# A helical minibinder on the strands and loop of a DUF177 protein

The surface this binder covers belongs to a DUF177 domain-containing protein. It spans a stretch of β-sheet with exposed hydrophobic side chains and backbone groups, a neighboring loop, and helical segments bearing acidic residues. The binder is a 68-residue miniprotein that meets it mainly through its first and third helices.

Target sequence: MLRIDVRALHEGPVETTGLLEPGDETFGGLGLEFDGPVAVEGRLSQTGDDEFFWKAHVKGRVRGTCRRCLRDMVSDLDTEVGVLFSADPDAVEDPAVYPLSAPVIQVDVRPAVREEIALAASAYPLCRQECAGLCARCGADLNDGPCSCTAPSS

Starting binder: QINWLRIKHAIQQLALKYPDDQEKVFEEIRAILRADAEENGYSEEVYKEEVKRGEKNAKKLIKAIKQQ

Computed backbone of the complex, before any changes:
Amino acid sequence: MLRIDVRALHEGPVETTGLLEPGDETFGGLGLEFDGPVAVEGRLSQTGDDEFFWKAHVKGRVRGTCRRCLRDMVSDLDTEVGVLFSADPDAVEDPAVYPLSAPVIQVDVRPAVREEIALAASAYPLCRQECAGLCARCGADLNDGPCSCTAPSS
Amino acid sequence: QINWLRIKHAIQQLALKYPDDQEKVFEEIRAILRADAEENGYSEEVYKEEVKRGEKNAKKLIKAIKQQ
Repeated sequence: MLRIDVRALHEGPVETTGLLEPGDETFGGLGLEFDGPVAVEGRLSQTGDDEFFWKAHVKGRVRGTCRRCLRDMVSDLDTEVGVLFSADPDAVEDPAVYPLSAPVIQVDVRPAVREEIALAASAYPLCRQECAGLCARCGADLNDGPCSCTAPSS
Repeated sequence: QINWLRIKHAIQQLALKYPDDQEKVFEEIRAILRADAEENGYSEEVYKEEVKRGEKNAKKLIKAIKQQ
């Protein structure tokens, strides 16, 4: 459940647990290809009038290409999230706060999931730490050994 | 867009890592924002305004973390 009725918070924090399938609308327009669902495990708490703190762990696997050798790969994304949601008019000037419209009836944490996944996926992945990349002249994958570009008989 | 997400995430991570050391969090925020200003050519006035907003945000996050 990633969309919480704020009345549920009267008794204390509420768990925000869910699986978002690869085609979920949350990720629309990001151009990401997921290898399985995105798992969310978190807790939403009220910290003031129309102010809420969300702490969570977001895990996913994203298909991509190595930035150096361009091989297909899968990246494991595992990030911790700690964000505020607020309907306070002054909060709109704070880019790190997710705005809510008054009256606040529910808090949807999926916008924060979307942004954290987009950030984690943009980290310029490498297929391996010691990736040698491609030859700038011929495009050969140097992880398979030296290319023939320096050979005079080729 | 990605740069704003990176900075926002860094502030969150600092607040989560050092909830009992607000001065450490502020110091690190200033370092991150100084580097961003130098890389992107932002004025000293923009840098100072971003620091003020970042420190305010971190203070709110630390308070919220400690209430849990």

At the outset, binder helix 1 runs from the target's helical Glu115, Glu116 and Leu119 to the strand around Gly82. Binder helix 3 covers the target's Phe53 and Leu84 and reaches its loop at Asp94.

Every verdict on binding here, like every structure, comes from a prediction of the interface rather than a measurement. Each trial mutates the best design so far, called the template, and is compared with it. Mutations always refer to the binder and carry forward only when they improve on the template.

## Contacts along the target's strands

Trial 1 combines p.Asn57Glu and p.Ile65Arg, and the pair is computed to be strongly unfavorable. In the template's helix 3, Asn57 hydrogen-bonds to target Asp94 and Ile65 rests against target Phe53. The mutant cannot be placed reliably on the target, so its contacts are unknown. An acid facing an acid could be responsible, as could a charge replacing a hydrophobic contact.

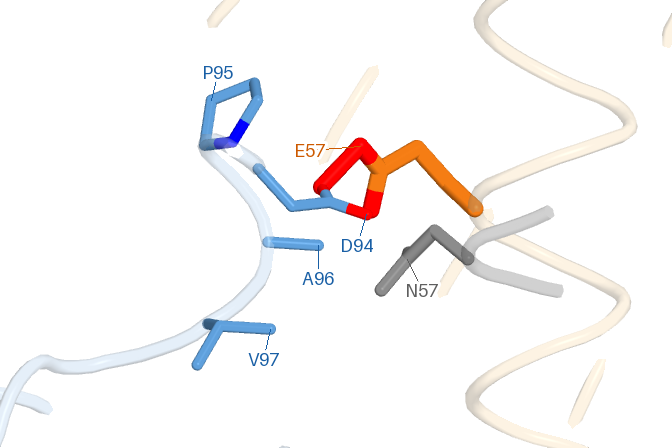
The p.Asn57Glu site, with the old side chain in gray, the new one in orange, and target Asp94, Pro95, Ala96 and Val97 in blue. The close-ups each come from a single predicted structure, whose polar contacts are dashed; the discussion ignores those that don't recur across predictions.

In trial 2, p.Gln13Glu is disfavored by the calculation. Binder Gln13, on helix 1, hydrogen-bonds to the backbone of target Glu80, whereas glutamate finds no lasting partner. The side chains have almost the same shape, which suggests that the cost lies in losing the amide's hydrogen-bond donor or bringing negative charge near an acidic residue.

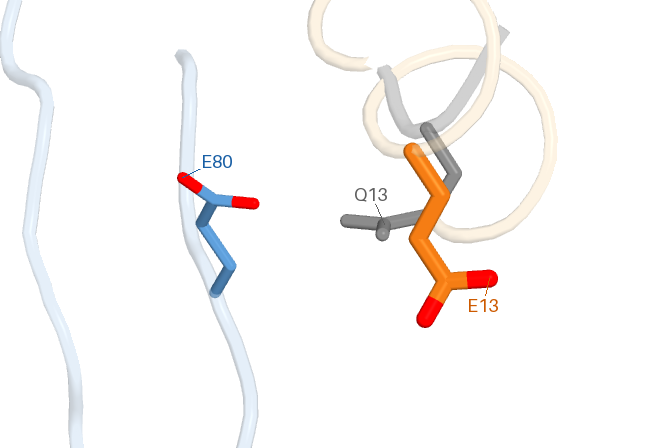
Mutation p.Gln13Glu beside target Glu80.

Trial 3 pairs p.Lys8Ile with p.Leu61Tyr and is computed to be unfavorable. On helix 1, isoleucine gives up the lysine's salt bridge to target Glu115 and its contact with target Tyr98. On helix 3, tyrosine bonds to the backbone of target Ala96 but leaves target Phe53 and Val83. Binder Gln12 also loses its hydrogen bonds, so the new bond apparently cannot repay the wider disruption.

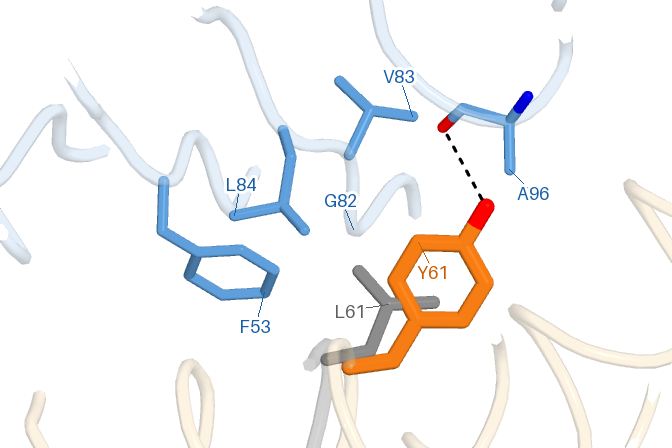
Mutation p.Leu61Tyr among target Phe53, Gly82, Val83, Leu84 and Ala96.

## Around the target's Asp94 loop

Trial 4 introduces p.Lys60Arg, which the calculation strongly favors. Like the lysine, this helix 3 arginine lies against target Leu84, but it also forms a salt bridge with target Asp94. Its longer reach and flat, charged guanidinium group plausibly let it serve the hydrophobic strand and the acidic loop together. This design becomes the template.

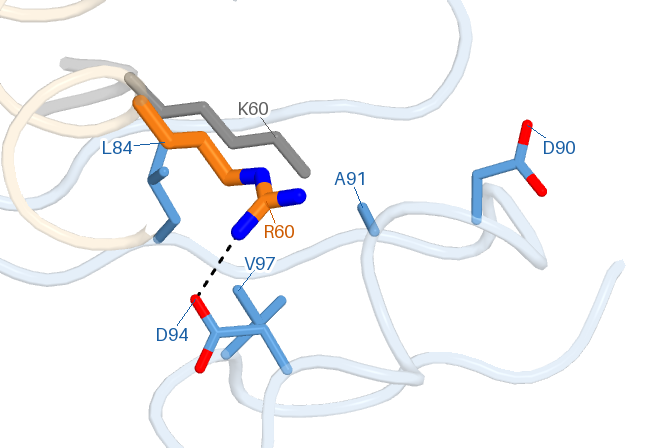
Mutation p.Lys60Arg with target Leu84, Asp90, Ala91, Asp94 and Val97.

Together, p.Arg6Phe and p.Lys8Pro are computed to be unfavorable in trial 5. Binder Arg6 only grazes target Leu119, and phenylalanine makes no consistent contact. Proline at binder position 8 forfeits the salt bridge to target Glu115 and a hydrogen bond to target Tyr98. Lacking a backbone NH, it may also unsettle helix 1.

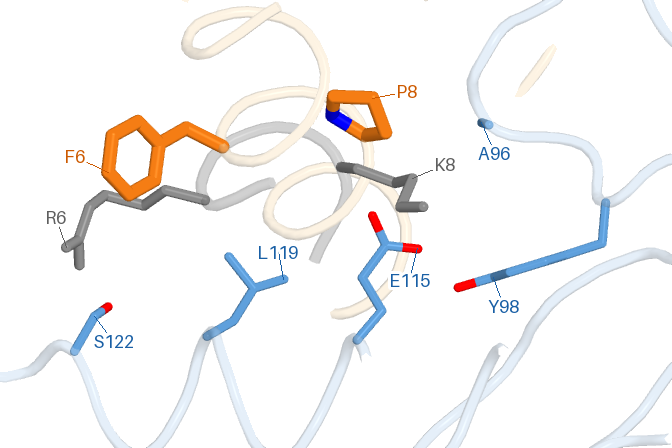
Mutations p.Lys8Pro and p.Arg6Phe near target Ala96, Tyr98, Glu115, Leu119 and Ser122.

Trial 6 makes p.Arg53Gln and p.Gln67Asn on helix 3, a combination favored by the calculation. Binder position 53 draws back from target Pro95, while position 67 stays against target Thr47. Elsewhere, binder Ile2 reaches target Ser122 and binder Gln68 loses its hydrogen bond to target Ser45. These contacts do not clearly explain the gain. Both mutations enter the template.

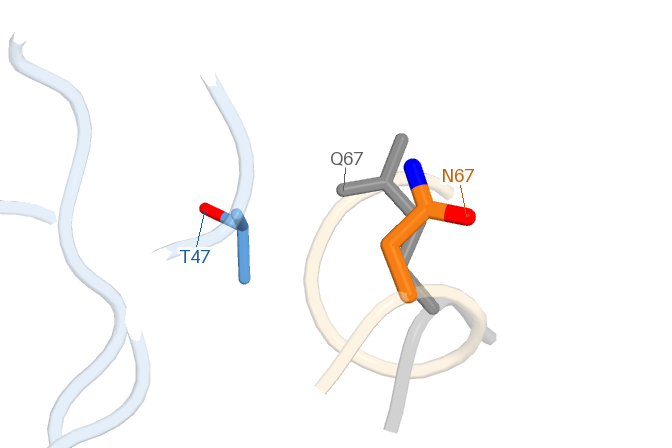
Mutation p.Gln67Asn next to target Thr47.

With p.Arg60Lys and p.Leu61Tyr, trial 7 is strongly disfavored by the calculation. Lysine keeps the salt bridge to target Asp94 but drops the arginine's contacts with target Leu84 and Ala91. Tyrosine again trades target Phe53 and Val83 for a backbone bond to target Ala96. Both changes reduce coverage of hydrophobic surface, a likely source of the penalty.

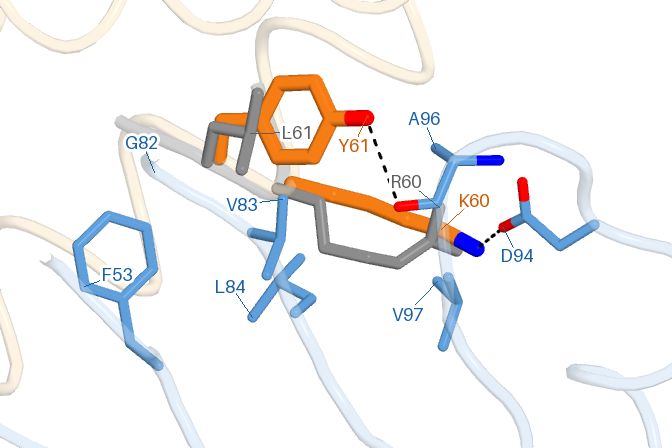
Mutations p.Leu61Tyr and p.Arg60Lys with target Phe53, Val83, Leu84, Asp94 and Ala96.

Trial 8, p.Gln53Ala, is computed to be roughly neutral. Binder Gln53 merely brushes target Pro95, and alanine has no persistent contact, so the glutamine seems to contribute little to the interface. The template keeps Gln53.

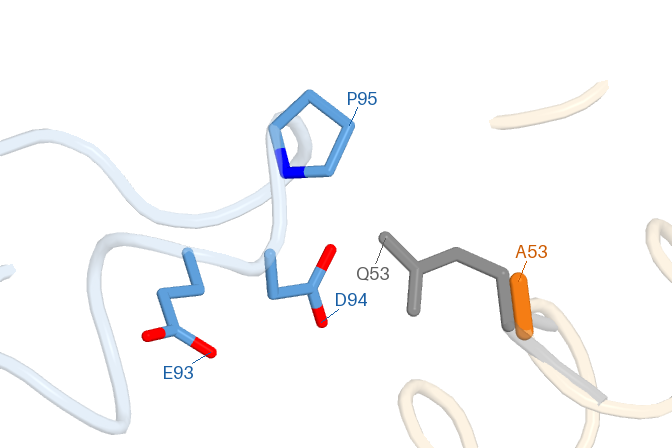
Mutation p.Gln53Ala opposite target Glu93, Asp94 and Pro95.

## The patch at target Phe53 and Leu84

In trial 9, p.Arg60Gln and p.Ala64Glu are computed to be highly unfavorable. In the template, Arg60 pairs with target Asp94 and Ala64 nestles among target Thr47, Phe53 and Leu84. The mutant yields no trustworthy bound arrangement. Removing the positive charge and pushing a carboxylate into a largely nonpolar site are both plausible causes.

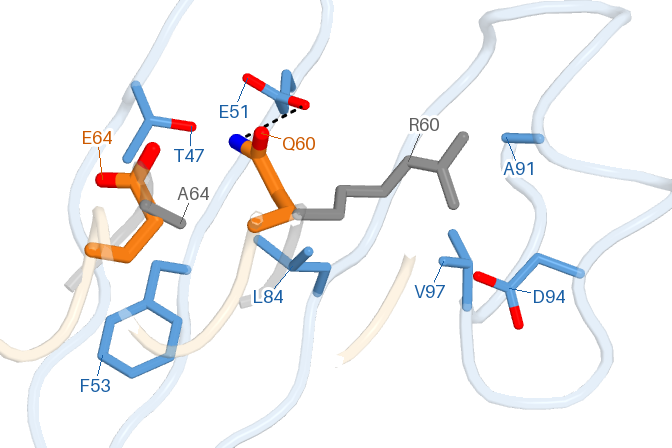
Mutations p.Ala64Glu and p.Arg60Gln with target Thr47, Glu51, Phe53, Leu84 and Asp94.

Trial 10 makes p.Ala64Met alone, and the calculation strongly disfavors it. Again the binder's placement is too uncertain to read contacts from. Methionine is hydrophobic and glutamate is charged, but both are much larger than alanine. The simplest inference is that helix 3 lies too close to the sheet here to admit a long side chain.

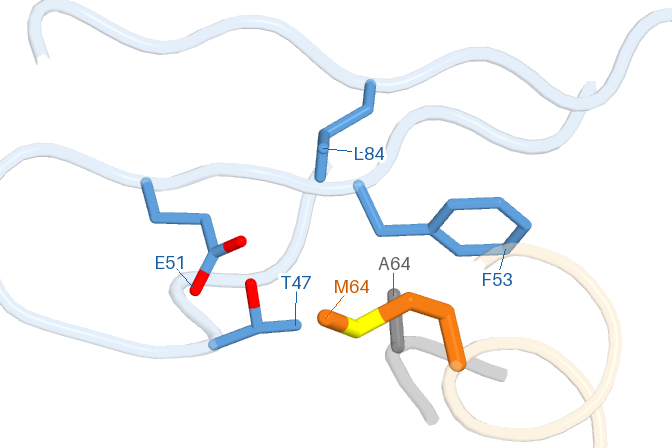
Mutation p.Ala64Met amid target Thr47, Glu51, Phe53 and Leu84.

The mutations of trial 11, p.Gln13Asn and p.Leu61Ile, are computed to be unfavorable by a wide margin. The shorter asparagine loses the backbone hydrogen bond to target Glu80. Isoleucine retains target Phe53 but no longer meets target Val83 or Leu84, and binder Gln12 loses its bond to target Gly82. Both swaps preserve chemical character, so reach and branching probably matter, though their shares cannot be separated.

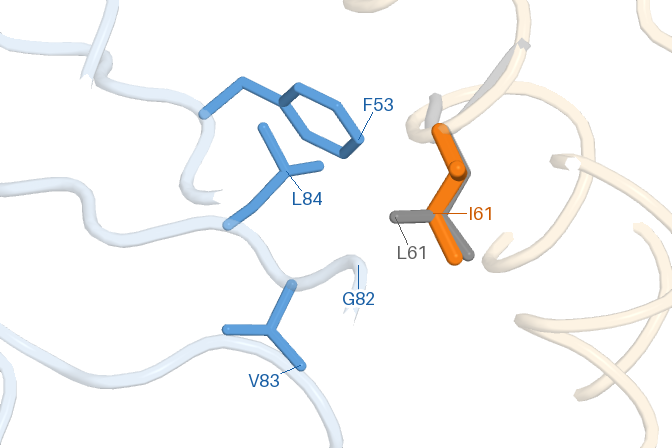
Mutation p.Leu61Ile facing target Phe53, Gly82, Val83 and Leu84.

## The target's Glu115 helix and nearby loop

Trial 12 brings p.Leu5Ile, which is disfavored by the calculation. Binder Leu5, early in helix 1, spans target Glu115 and Leu119, while isoleucine reaches only Leu119. Binder Ile2 also leaves target Ser122, and binder Lys8 loses its bond to target Tyr98. Branching closer to the backbone may shift how this end of the helix sits.

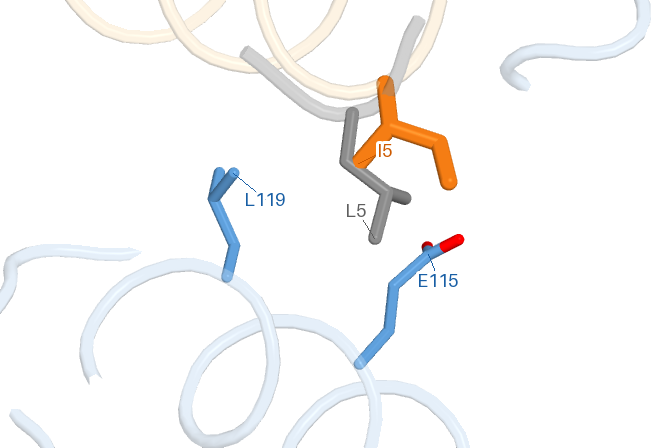
Mutation p.Leu5Ile alongside target Glu115 and Leu119.

On its own in trial 13, p.Arg60Lys is computed to be strongly unfavorable. Lysine still forms the salt bridge to target Asp94, but contact with target Leu84 and Ala91 disappears, and several helix 1 contacts rearrange. Charge alone therefore seems insufficient, with arginine's shape and hydrogen-bonding geometry probably supplying the rest. This mutation could by itself account for the large loss in trial 7.

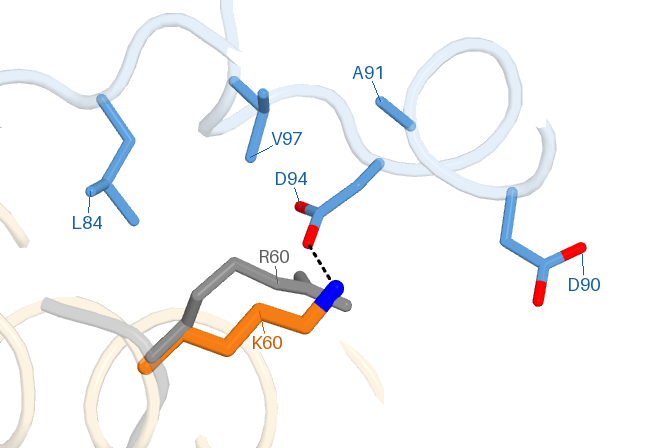
Mutation p.Arg60Lys with target Leu84, Asp90, Ala91, Asp94 and Val97.

## From the target's Gly82 strand to the interface rim

Trial 14 joins p.Gln12Met to p.Gln53Arg, and the calculation disfavors the result. Binder Gln12, on helix 1, hydrogen-bonds to target Glu116 and the backbone of target Gly82. Methionine lies against target Val81 and Gly82 but makes neither bond. Binder position 53 only skims target Pro95 before and after, so the lost polar contacts are the more visible explanation, although the arginine also undoes part of trial 6.

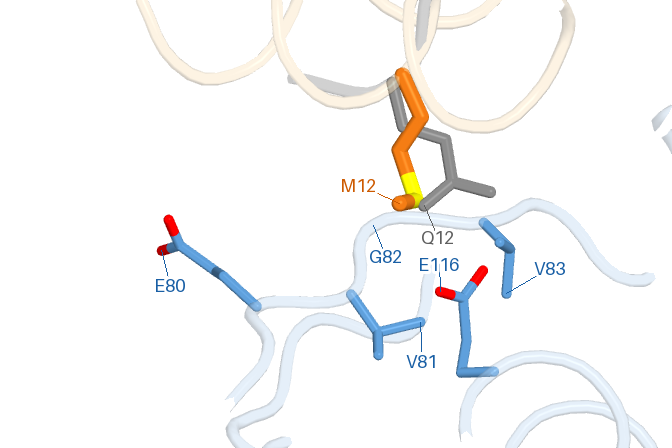
Mutation p.Gln12Met by target Glu80, Val81, Gly82, Val83 and Glu116.

In trial 15, p.Arg6Pro with p.Arg60Gln is heavily disfavored by the calculation. Proline makes firmer contact with target Leu119, though it may strain helix 1. Neutral glutamine loses the salt bridge to target Asp94 and keeps only glancing contact with that region, which fits the earlier signs that binder position 60 prefers arginine.

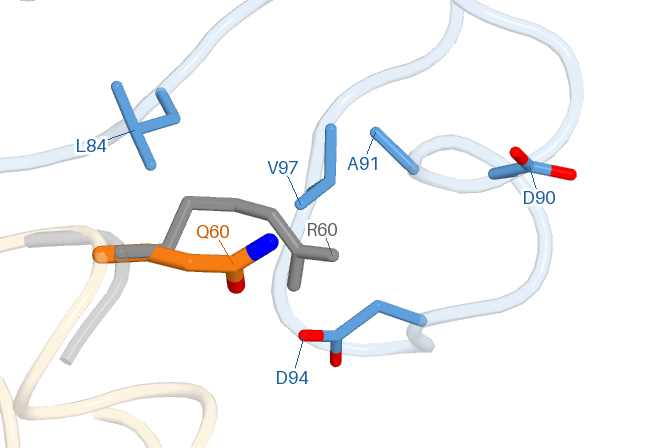
Mutation p.Arg60Gln near target Leu84, Asp90, Ala91, Asp94 and Val97.

Trial 16 combines p.Gln12Asn and p.Asn57His and is computed to be favorable. Binder Asn12 keeps the backbone bond to target Gly82 while giving up target Glu116 and Val83. Binder His57 preserves the hydrogen bond to target Asp94 and adds contact with target Ala96. Meanwhile, binder Leu16 shifts from target Glu80 toward target Phe53 and Gly82. The histidine ring may cover the loop better, but neither mutation can be credited alone. Both join the template.

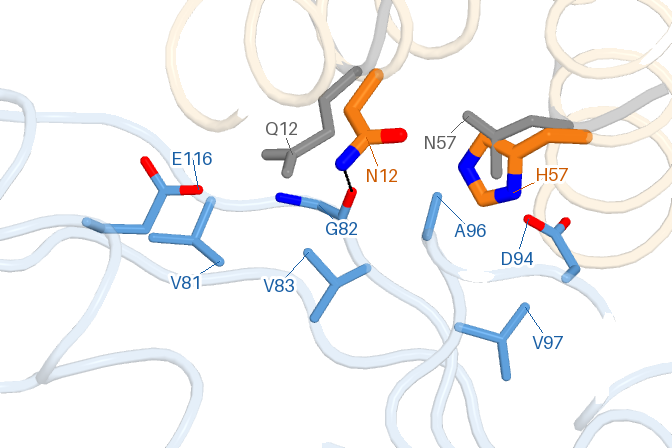
Mutations p.Gln12Asn and p.Asn57His with target Gly82, Val83, Asp94, Ala96 and Glu116.

For trial 17, p.Arg6Leu and p.Gln53Val are computed to be unfavorable. Leucine settles against target Leu119 and valine against target Pro95, where their predecessors make little or no contact, while binder Leu5 loses its hold on target Leu119. The contacts give no clear answer, but displacing Leu5, or valine's low helix propensity, may outweigh the additions.

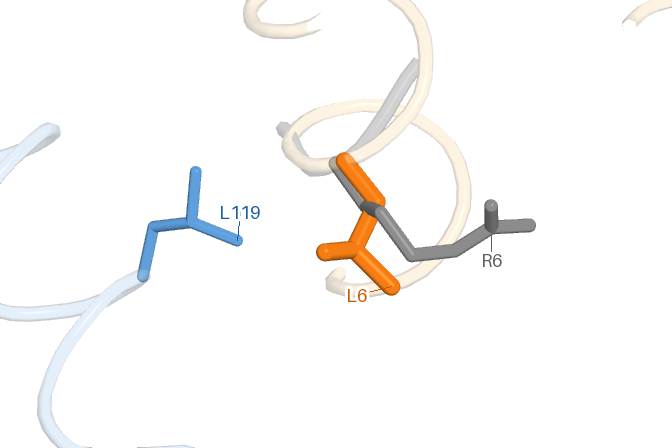
Mutation p.Arg6Leu beside target Leu119.

Trial 18 pairs p.Arg6Glu with p.Leu16His and is strongly disfavored by the calculation. Binder Leu16, on helix 1, touches target Phe53, Lys55 and Gly82, of which histidine retains only Lys55. Glutamate gains contact with target Leu119 but brings negative charge toward an acidic helix. Either that charge or the lost hydrophobic fit could contribute.

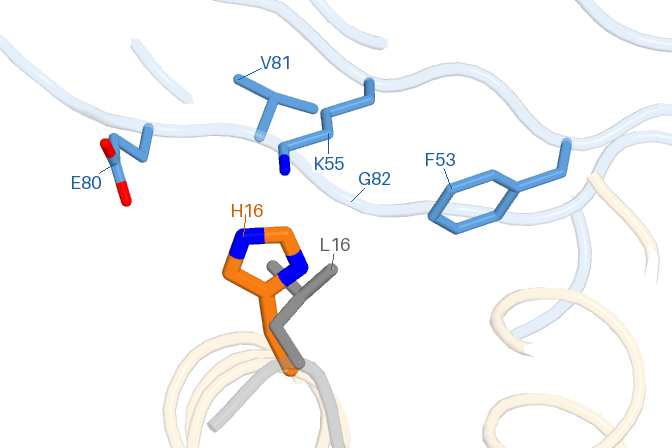
Mutation p.Leu16His with target Phe53, Lys55, Glu80, Val81 and Gly82.

## The interface as a whole

The best design is the template from trial 16, carrying p.Gln12Asn, p.Arg53Gln, p.Asn57His, p.Lys60Arg and p.Gln67Asn. The calculation strongly favors it over the starting binder and predicts its interface with confidence.

Final binder: QINWLRIKHAINQLALKYPDDQEKVFEEIRAILRADAEENGYSEEVYKEEVKQGEKHAKRLIKAIKNQ

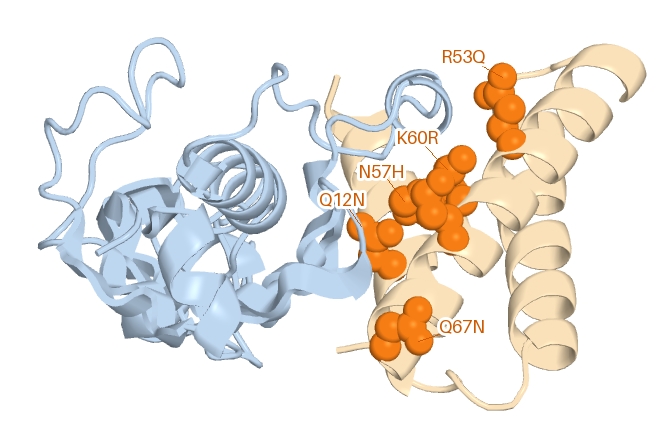
The final complex, with the target in pale blue, the binder in pale orange and side chains that differ from the start as orange spheres.

On binder helix 3, the predictions most clearly favor arginine at position 60, where it pairs with target Asp94 while covering target Leu84 and Ala91. They also favor a small residue, alanine, at position 64. With less certainty, since the evidence comes from paired mutations, they favor binder Leu61 and Ile65 over target Phe53, and a hydrogen-bonding residue such as histidine at position 57, facing target Asp94.

On binder helix 1, the preferred pattern is leucine at position 5 and lysine at 8 against the target's Glu115 helix, amides at 12 and 13 that reach the target's strand backbone, and leucine at 16 over the sheet. Of these, only Leu5 and Gln13 are supported by single mutations.

The predictions argue against bulk at binder position 64, acids facing the target's acids, prolines within helix 1, and hydrophobic swaps at the rim that merely add contact. Even conservative replacements deserve caution, because this surface appears to select for side-chain length and shape as well as chemistry.